Client: The target is a phage tail assembly protein from an unclassified Bartonella, possibly just one domain of it: MAEKLAPVTITLEDSVTYNNKNYDSITFSRKMIGEDMLASDAVQGKQRKEFATIASMASVPLPVITGLSIDDLTNVLEAAVPFMGKLAQQRVEKAQQAQEAKMAQIAENSLT

The starting nanobody, numbered sequentially like the target, is: EVQLVESGGGLVQAGGSLRLSCVASGITSIYSPMAWYRQPPGNERDWVATIVLGWILYADSVKGRFTVSRDNAKNTLYLQMNSLEPEDTATYYCWDKRRKIWGQGTLVTVSS

The two are predicted to dock like this:
């Protein structure tokens, strides 16, 4: 049975207009595929290439991603990680679990 | 409780460099998006840079001159500022997005 991620939609605080189309949200509904990697070939710059891949995963033009406010971009980047390769996904999950365990230990120690 | 303490500000001549530190007590910033903002005298607080997971984002006005880095063992976020200009004069703040806390700020004055 293939595992499917539930779609994640980020509602934008500041919508983006590009080519007469207004974008109020960014949605990730599928894991990254090889076509998404190819999207980066058309642009220059290490970070710009990464954003091109993310834009492809969300089925929006790159200028929509690069036109996001910083707060919106931050939320979109965080949301993209579960949909990008398994290793990146595991790194984020392990980091979050370690952070939660540390917070629980700190809270437990504070009760004494 | 998480607290953020900035340090490293001071007076420097144009063209000079400074390295700011933001020390986080308790919880590391590696899982929370963290940002540097600055507030020039008499002006609004402006975004400078954000670190979110593996991405580092910079305002256009500081690209190529400022570098964010982090030492997870010390729970410290750094801002290396090179080629400083008088327009960089401001109180610099670090921001922890998940905890929604600001540091107290550190003043940078760039003289011409």
């Amino acid at each position: 049975m293939a595992e499917k991620l539930a779609p994640v939609t980020i509602t934008l605080e500041d919508s983006v207009t590009y080519n007469n189309k207004n974008y109020d949200s960014i949605t990730f509904s599928r894991k990254m595929i090889g076509e998404d990697m190819l999207a980066s070939d058309a642009v220059q710059g290490k970070q710009r290439k990464e954003f091109a891949t993310i834009a492809s995963m969300a089925s929006v033009p790159l200028p929509v991603i690069t036109g996001l406010s910083i707060d919106d971009l931050t939320n979109v980047l965080e949301a993209a990680v579960p949909f990008m390769g398994k290793l990146a996904q595991q790194r984020v999950e392990k980091a979050q679990q370690a952070q939660e365990a540390k917070m629980a230990q700190i809270a437990e120690n504070s009760l004494t | 409780e998480v607290q953020l303490v900035e340090s490293g500000g001071g007076l420097v001549q144009a063209g000079g460099s400074l390295r700011l530190s933001c020390v986080a007590s308790g919880i590391t910033s590696i899982y929370s998006p963290m940002a540097w903002y600055r507030q020039p005298p008499g002006n609004e607080r402006d975004w400078v840079a954000t670190i979110v997971l593996g991405w580092i984002l910079y305002a256009d006005s500081v690209k190529g001159r400022f570098t964010v880095s982090r030492d997870n063992a010390k729970n410290t976020l750094y801002l290396q500022m090179n080629s400083l200009e008088p327009e960089d004069t401001a109180t610099y703040y670090c921001w922890d997005k998940r905890r929604k806390i600001w540091g107290q700020g550190t003043l940078v004055t760039v003289s011409s």

Consultant: The structures and binding effects here may be plausible, but they are all computed, not measured.

Client: Does mutating the binder's Thr28 to Ile, Tyr31 to Asn and Val52 to Leu favour binding or disfavour it?

Consultant: Disfavours it, by prediction. In CDR1, Ile28 makes no lasting contact, and the shorter Asn31 gives up Tyr's packing on target Ala95. In CDR2, Leu52 trades target Thr74 for Leu77, and binder Ile56 loses its backbone hydrogen bond to target Gln47. The starting design remains the template.

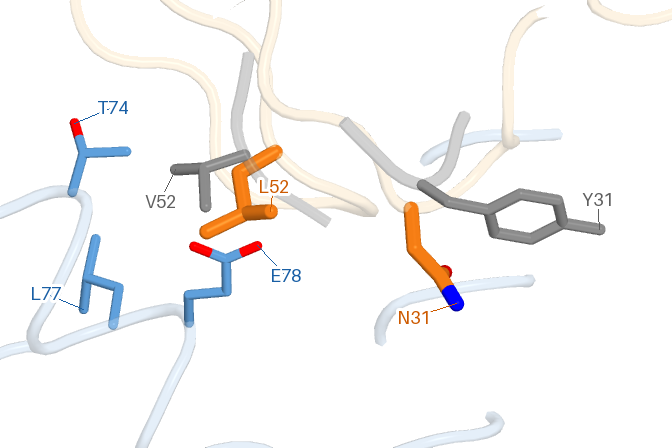
Val52 to Leu and Tyr31 to Asn near target Thr74, Leu77 and Glu78, with old side chains gray, new ones orange and target residues blue. Only one of the repeated predictions is pictured each time, with dashes for its possible hydrogen bonds; the text goes by what most predictions agree on, which may be fewer bonds.

Client: Predict how Gly54 to Ile with Trp55 to Phe affects complex formation.

Consultant: Complex formation is predicted to be favoured. Binder Gly54 offered no side chain, whereas Ile reaches target Val81 and Arg91. Phe55 loses Trp's hydrogen bond to target Glu50 and some packing, but still rests on Leu77 and Met84. The added nonpolar contact may outweigh those losses. This mutant becomes the template.

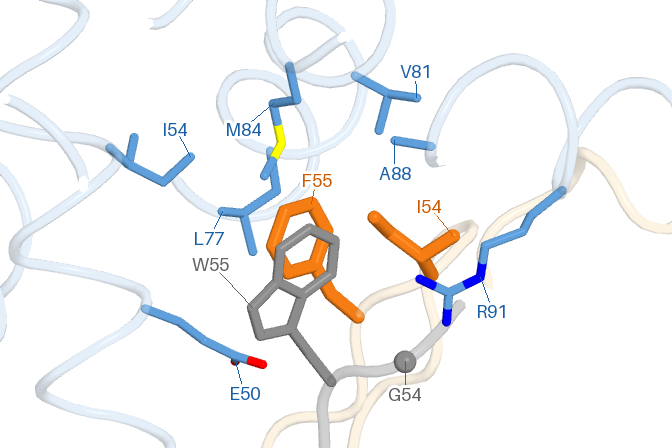
Trp55 to Phe and Gly54 to Ile beside target Glu50, Leu77, Val81, Met84 and Arg91.

Client: Verdict on Tyr31 to Asn, Pro33 to Ala and Leu53 to Phe?

Consultant: Strongly detrimental, the predictions say. In this template Tyr31 packs against target Val92 and Gln96 and hydrogen-bonds to the Val92 backbone; Asn does none of that. Ala33 swaps target Thr74 for Glu78, while Phe53 keeps Val81 but loses Glu78 and Val92. The binder shifts, and the template stands.

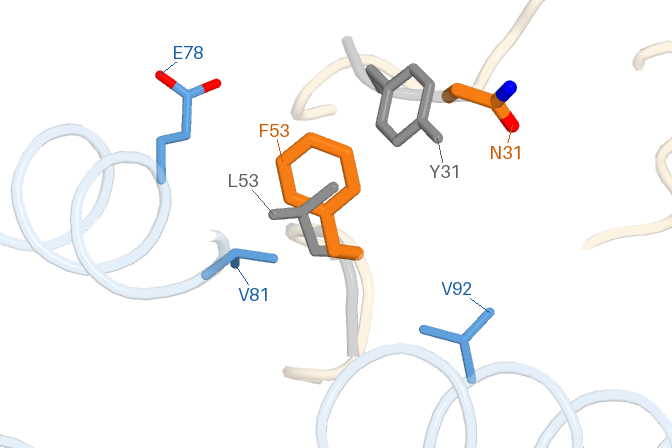
Tyr31 to Asn and Leu53 to Phe with target Glu78, Val81 and Val92.

Client: Is binding impaired by Pro33 to Asp, Phe55 to Gly and Leu57 to Arg?

Consultant: Yes, severely, in the prediction, and no reliable complex emerges. Phe55 and Leu57 covered a hydrophobic patch including target Phe51, Leu73, Leu77 and Met84. Removing one side chain and charging the other probably undoes that fit, and Asp33 may be repelled by target Glu78. Nothing carries forward.

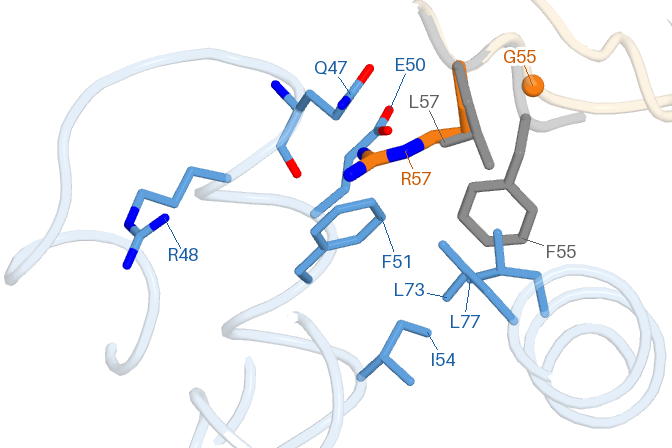
Leu57 to Arg and Phe55 to Gly, laid onto the template's pose near target Phe51, Ile54, Leu73 and Leu77.

Client: Do Thr28 to Ile, Tyr31 to Asn and Ser32 to Lys favour binding or disfavour it?

Consultant: They are predicted to favour it, though the contacts don't explain why. None of these CDR1 residues now touches the target steadily, and the old hydrogen bonds to target Gln99 and Val92 disappear. The binder resettles, bringing its Pro33 against target Glu78 and its Ile54 against Met84. This is the new template. Two of these mutations were in the first mutant, which casts suspicion on Val52 to Leu there, although the background differs.

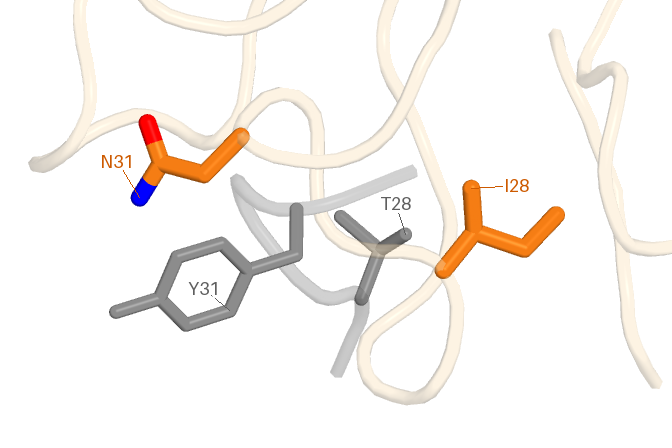
Tyr31 to Asn and Thr28 to Ile, with no target residue close enough to be drawn.

Client: What is predicted for complex formation with Pro33 to Ala, Ile56 to Thr and Arg98 to Glu?

Consultant: It is expected to be favoured. Unlike proline, Ala33 has a backbone NH to donate, and its backbone hydrogen-bonds to target Glu78. Thr56 exchanges Ile's packing on target Gln96 for a backbone bond to Gln47. Position 98, in CDR3, has no stable contact either way. As the pose adjusts, binder Ile27 and Ile28 engage target Gln99. The new hydrogen bonds plausibly help, and all three mutations enter the template.

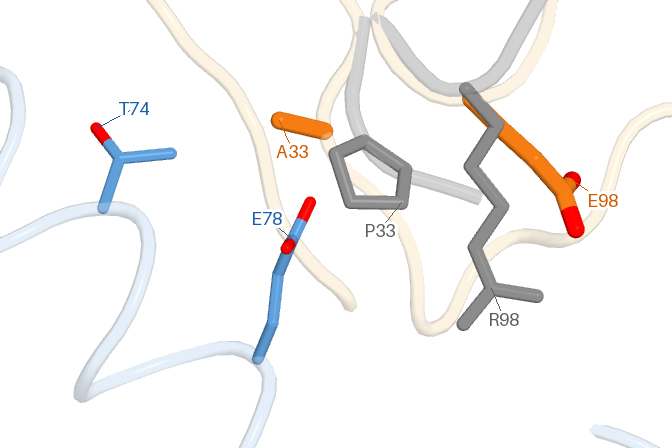
Pro33 to Ala and Arg98 to Glu, shown with target Thr74 and Glu78.

Client: Your verdict on Ile27 to Val, Ile28 to Tyr and Ile54 to Pro?

Consultant: Detrimental, as modelled. The smaller Val27 no longer reaches target Gln99, Glu100 or Met103, and Tyr28 lacks the backbone bond to Gln99. Pro54 moves from target Arg91 to Val81 and Val92. Binder Ile30 also loses packing, so CDR1 seems to peel away from the target helix. The template is unchanged.

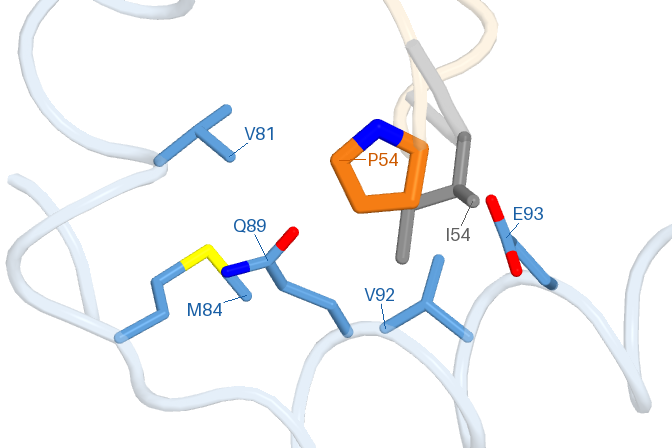
Ile54 to Pro near target Val81, Met84 and Val92.

Client: Do Val52 to Ile, Leu53 to Phe and Thr56 to Gln impair binding?

Consultant: Yes, heavily, by prediction. Ile52 adds target Thr74 and Leu77, Phe53 trades Arg91 for Ala88, Gln89 and Val92, and Gln56 keeps the backbone bond to Gln47. But the binder moves, and its Ile27 and Ile28 let go of target Gln99. Extra bulk in CDR2 may cost contacts elsewhere, so the template stays.

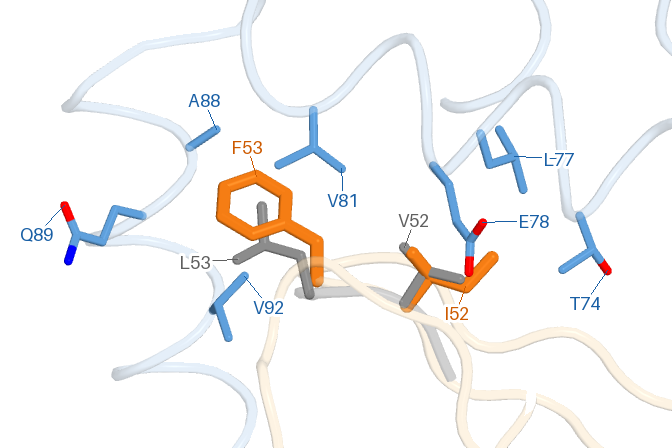
Leu53 to Phe and Val52 to Ile among target Thr74, Leu77, Glu78, Val81, Ala88 and Val92.

Client: Do Thr50 to Gly, Leu53 to Gln and Phe55 to Tyr favour binding or disfavour it?

Consultant: The model strongly disfavours them. Binder Thr50 only grazed target Thr74, so Gly loses little directly. Polar Gln53 gives up target Met84 and Arg91, and Tyr55 exchanges target Ile54 for Val92. Added polarity may suit this greasy surface poorly, and CDR1 again slips from target Gln99. The template is kept.

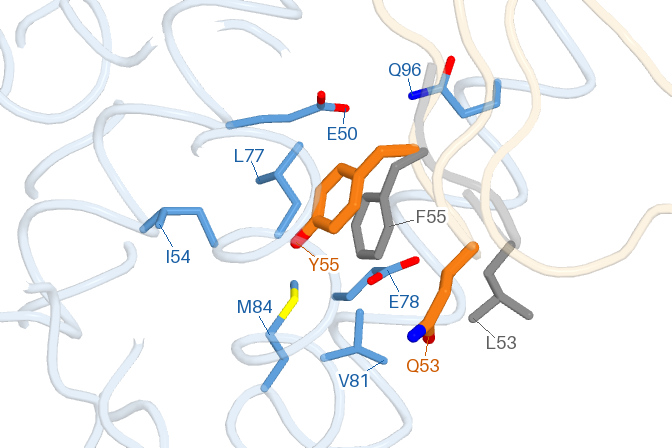
Phe55 to Tyr and Leu53 to Gln beside target Glu50, Ile54, Leu77, Val81 and Met84.

Client: Predict the effect of Lys32 to Phe, Ala33 to Ser and Phe55 to Ser on complex formation.

Consultant: It is predicted to be sharply disfavoured, with no trustworthy pose. Lys32 only brushed target Glu78, and Ser33 could in principle keep Ala's backbone bond. The likeliest cause is Ser55, too small and polar to replace a ring lying on target Glu50, Ile54, Leu77 and Met84. The template holds.

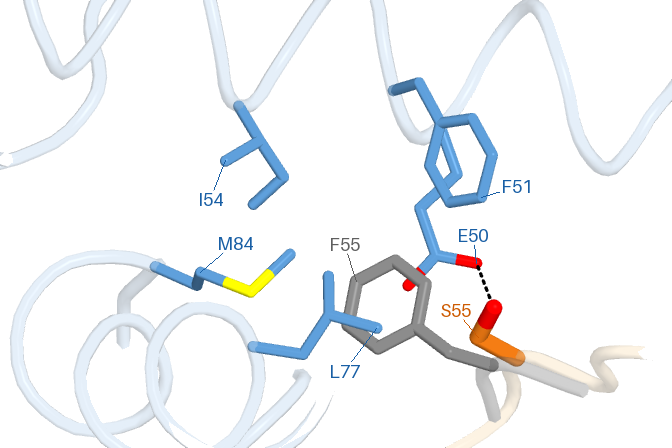
Phe55 to Ser with target Glu50, Phe51, Ile54, Leu77 and Met84.

Client: Verdict on Leu53 to Phe, Ile54 to Pro and Phe55 to Trp?

Consultant: Very detrimental, according to the model. Trp55 keeps Phe's partners and adds target Val81. However, Phe53 abandons target Val81, Met84 and Arg91 for Val92, and Pro54 loses Arg91 with no replacement. Two larger rings around a rigid proline may fit the loop badly. None is adopted.

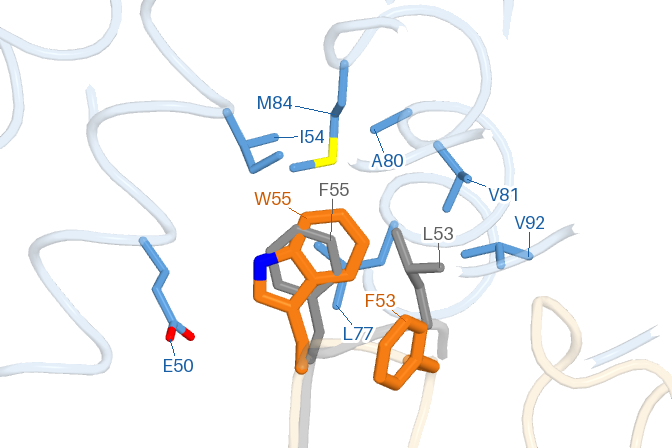
Phe55 to Trp and Leu53 to Phe near target Ile54, Leu77, Val81, Met84 and Val92.

Client: Is binding impaired by Leu53 to Arg with Leu57 to Tyr?

Consultant: No, it's predicted to be roughly preserved. Arg53 lies against target Glu78 and Val81, losing Met84 and Arg91. Tyr57 retains Leu's partners, adds target Gln47 and Ile70, and hydrogen-bonds to Thr74 and the Ile70 backbone. Those gains may offset the losses, which include CDR1's hold on target Gln99. Without a clear gain, the template stays.

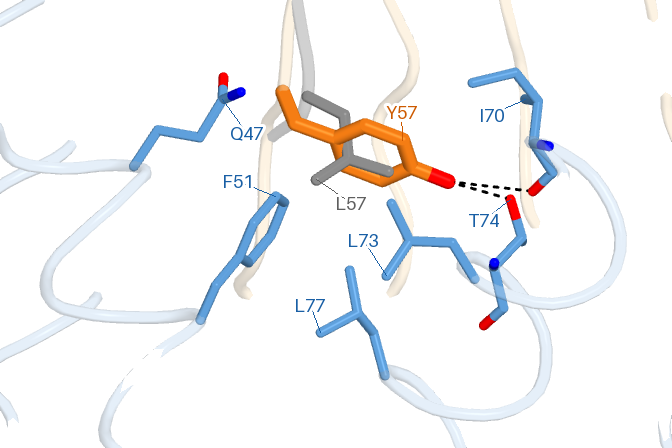
Leu57 to Tyr among target Gln47, Phe51, Ile70, Leu73, Thr74 and Leu77.

Client: Do Gly26 to Ile, Ile28 to Met and Val52 to Ile favour binding or disfavour it?

Consultant: They disfavour it greatly, in the prediction. Ile26 only skims target Met103, and Met28 preserves the backbone bond to Gln99. Ile52 again adds target Thr74 and Leu77, but binder Leu53 and Ile54 both come off target Arg91. One extra methyl group may displace its neighbours, though losing the flexible Gly26 could also matter. The template remains.

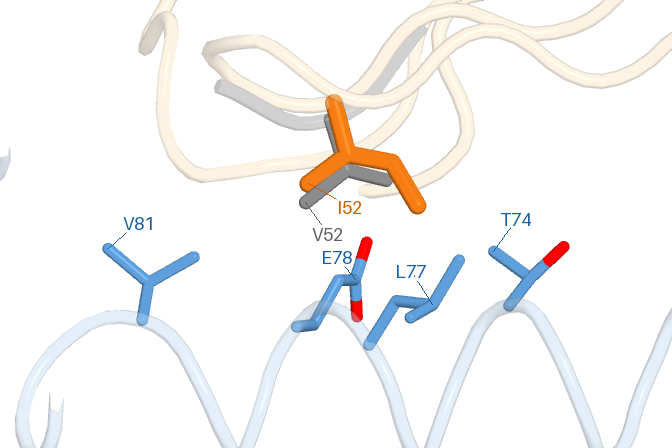
Val52 to Ile beside target Thr74, Leu77, Glu78 and Val81.

Client: Predict complex formation with just Val52 to Ile and Leu53 to Phe.

Consultant: It is computed to be strongly disfavoured, so this pair does harm even without Thr56 to Gln. Ile52 makes the same extra contacts, while Phe53 loses target Met84 and Arg91 and picks up Gln89. Binder Ile28 and Ile30 lose contacts too, again suggesting crowding. The template is retained.

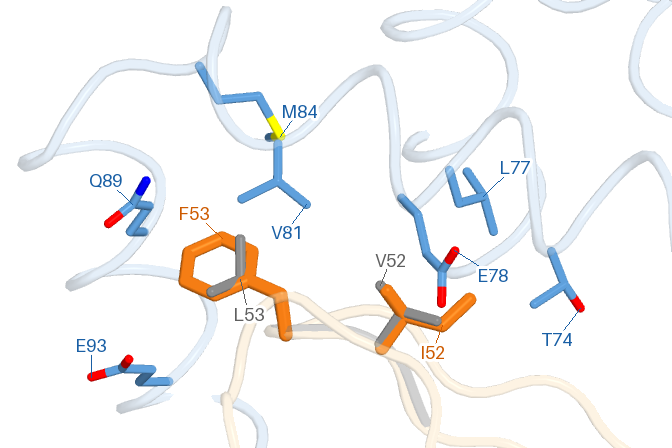
Leu53 to Phe and Val52 to Ile with target Thr74, Leu77, Glu78, Val81, Met84 and Gln89.

Client: And the verdict on Ile28 to Leu, Phe55 to Val and Leu57 to Phe?

Consultant: Predicted to be highly detrimental. Leu28 loses the backbone bond to target Gln99, and Val55 reaches only Leu77. Phe57 spreads onto target Gln47, Ile70 and Thr74, but the pose shifts. Since a ring at 57 was tolerated in another mutant, shrinking Phe55 is the stronger suspect. The template doesn't change.

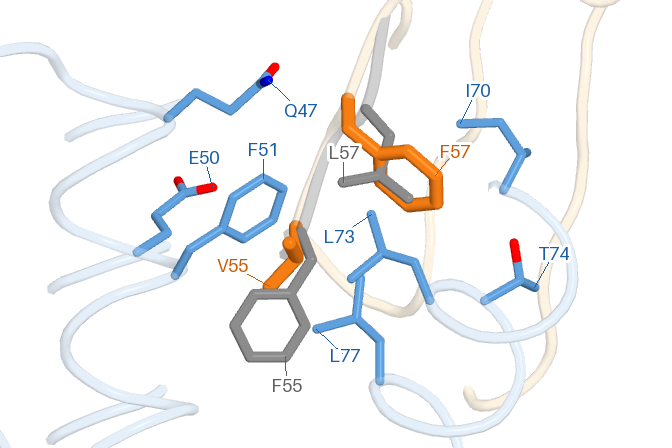
Leu57 to Phe and Phe55 to Val near target Glu50, Phe51, Ile70, Leu73 and Leu77.

Client: Is binding impaired by Leu53 to Val with Phe55 to Trp?

Consultant: Yes, the predicted loss is large. The shorter Val53 keeps target Val81 and gains Val92, but misses Met84 and Arg91. Trp55 adds Val81, while binder Ile27, Ile30 and Asn31 each lose a contact. A bigger ring apparently cannot make up for a smaller neighbour, and the template stands.

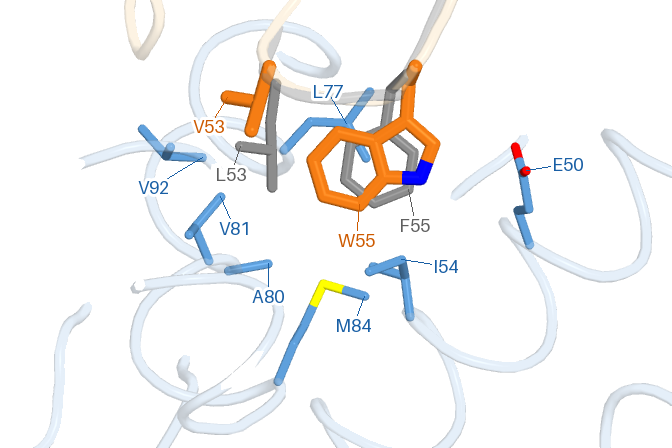
Phe55 to Trp and Leu53 to Val beside target Ile54, Leu77, Val81, Met84 and Val92.

Client: Which design is best overall?

Consultant: The current template, with a confidently modelled interface and much better predicted binding than the start. It carries Thr28 to Ile, Tyr31 to Asn, Ser32 to Lys, Pro33 to Ala, Gly54 to Ile, Trp55 to Phe, Ile56 to Thr and Arg98 to Glu.

Its sequence is: EVQLVESGGGLVQAGGSLRLSCVASGIISINKAMAWYRQPPGNERDWVATIVLIFTLYADSVKGRFTVSRDNAKNTLYLQMNSLEPEDTATYYCWDKERKIWGQGTLVTVSS

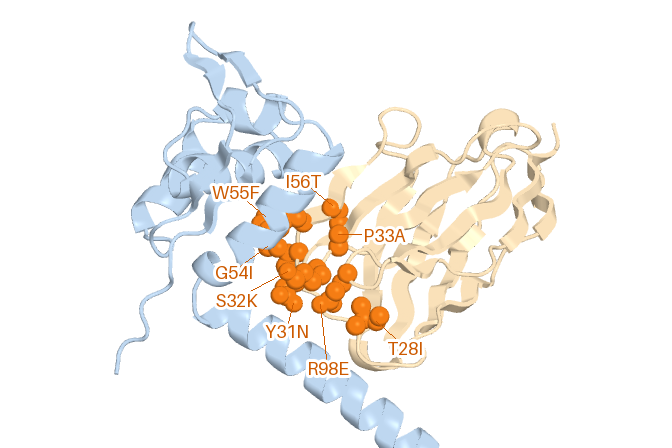
The whole final complex, with the target pale blue, the binder pale orange and side chains that differ from the start as orange spheres.

Client: What does this target want from a binder?

Consultant: The predictions favour a closely fitted, hydrophobic CDR2 against its helices, though the mutations came in groups, so individual preferences are inferences. Binder position 55 suits Phe, over target Ile54, Leu77 and Met84. Leu53 covers target Val81, Met84 and Arg91, with binder Ile54 also on Arg91 and a compact Val at 52. Leu57 meets target Phe51, Leu73 and Leu77, and Tyr may serve there too.

Around that core, they favour backbone hydrogen bonds from binder Ala33 to target Glu78, Thr56 to Gln47 and Ile28 to Gln99. Binder Ile27 and Ile30 lie along the target helix running from Arg91 to Met103, and binder Lys97 forms a salt bridge with target Glu78.

They argue against small residues at binder position 55, extra bulk at 52, Phe at 53 and Pro at 54. They also disfavour extra local packing that comes at the expense of CDR1's hold on the target.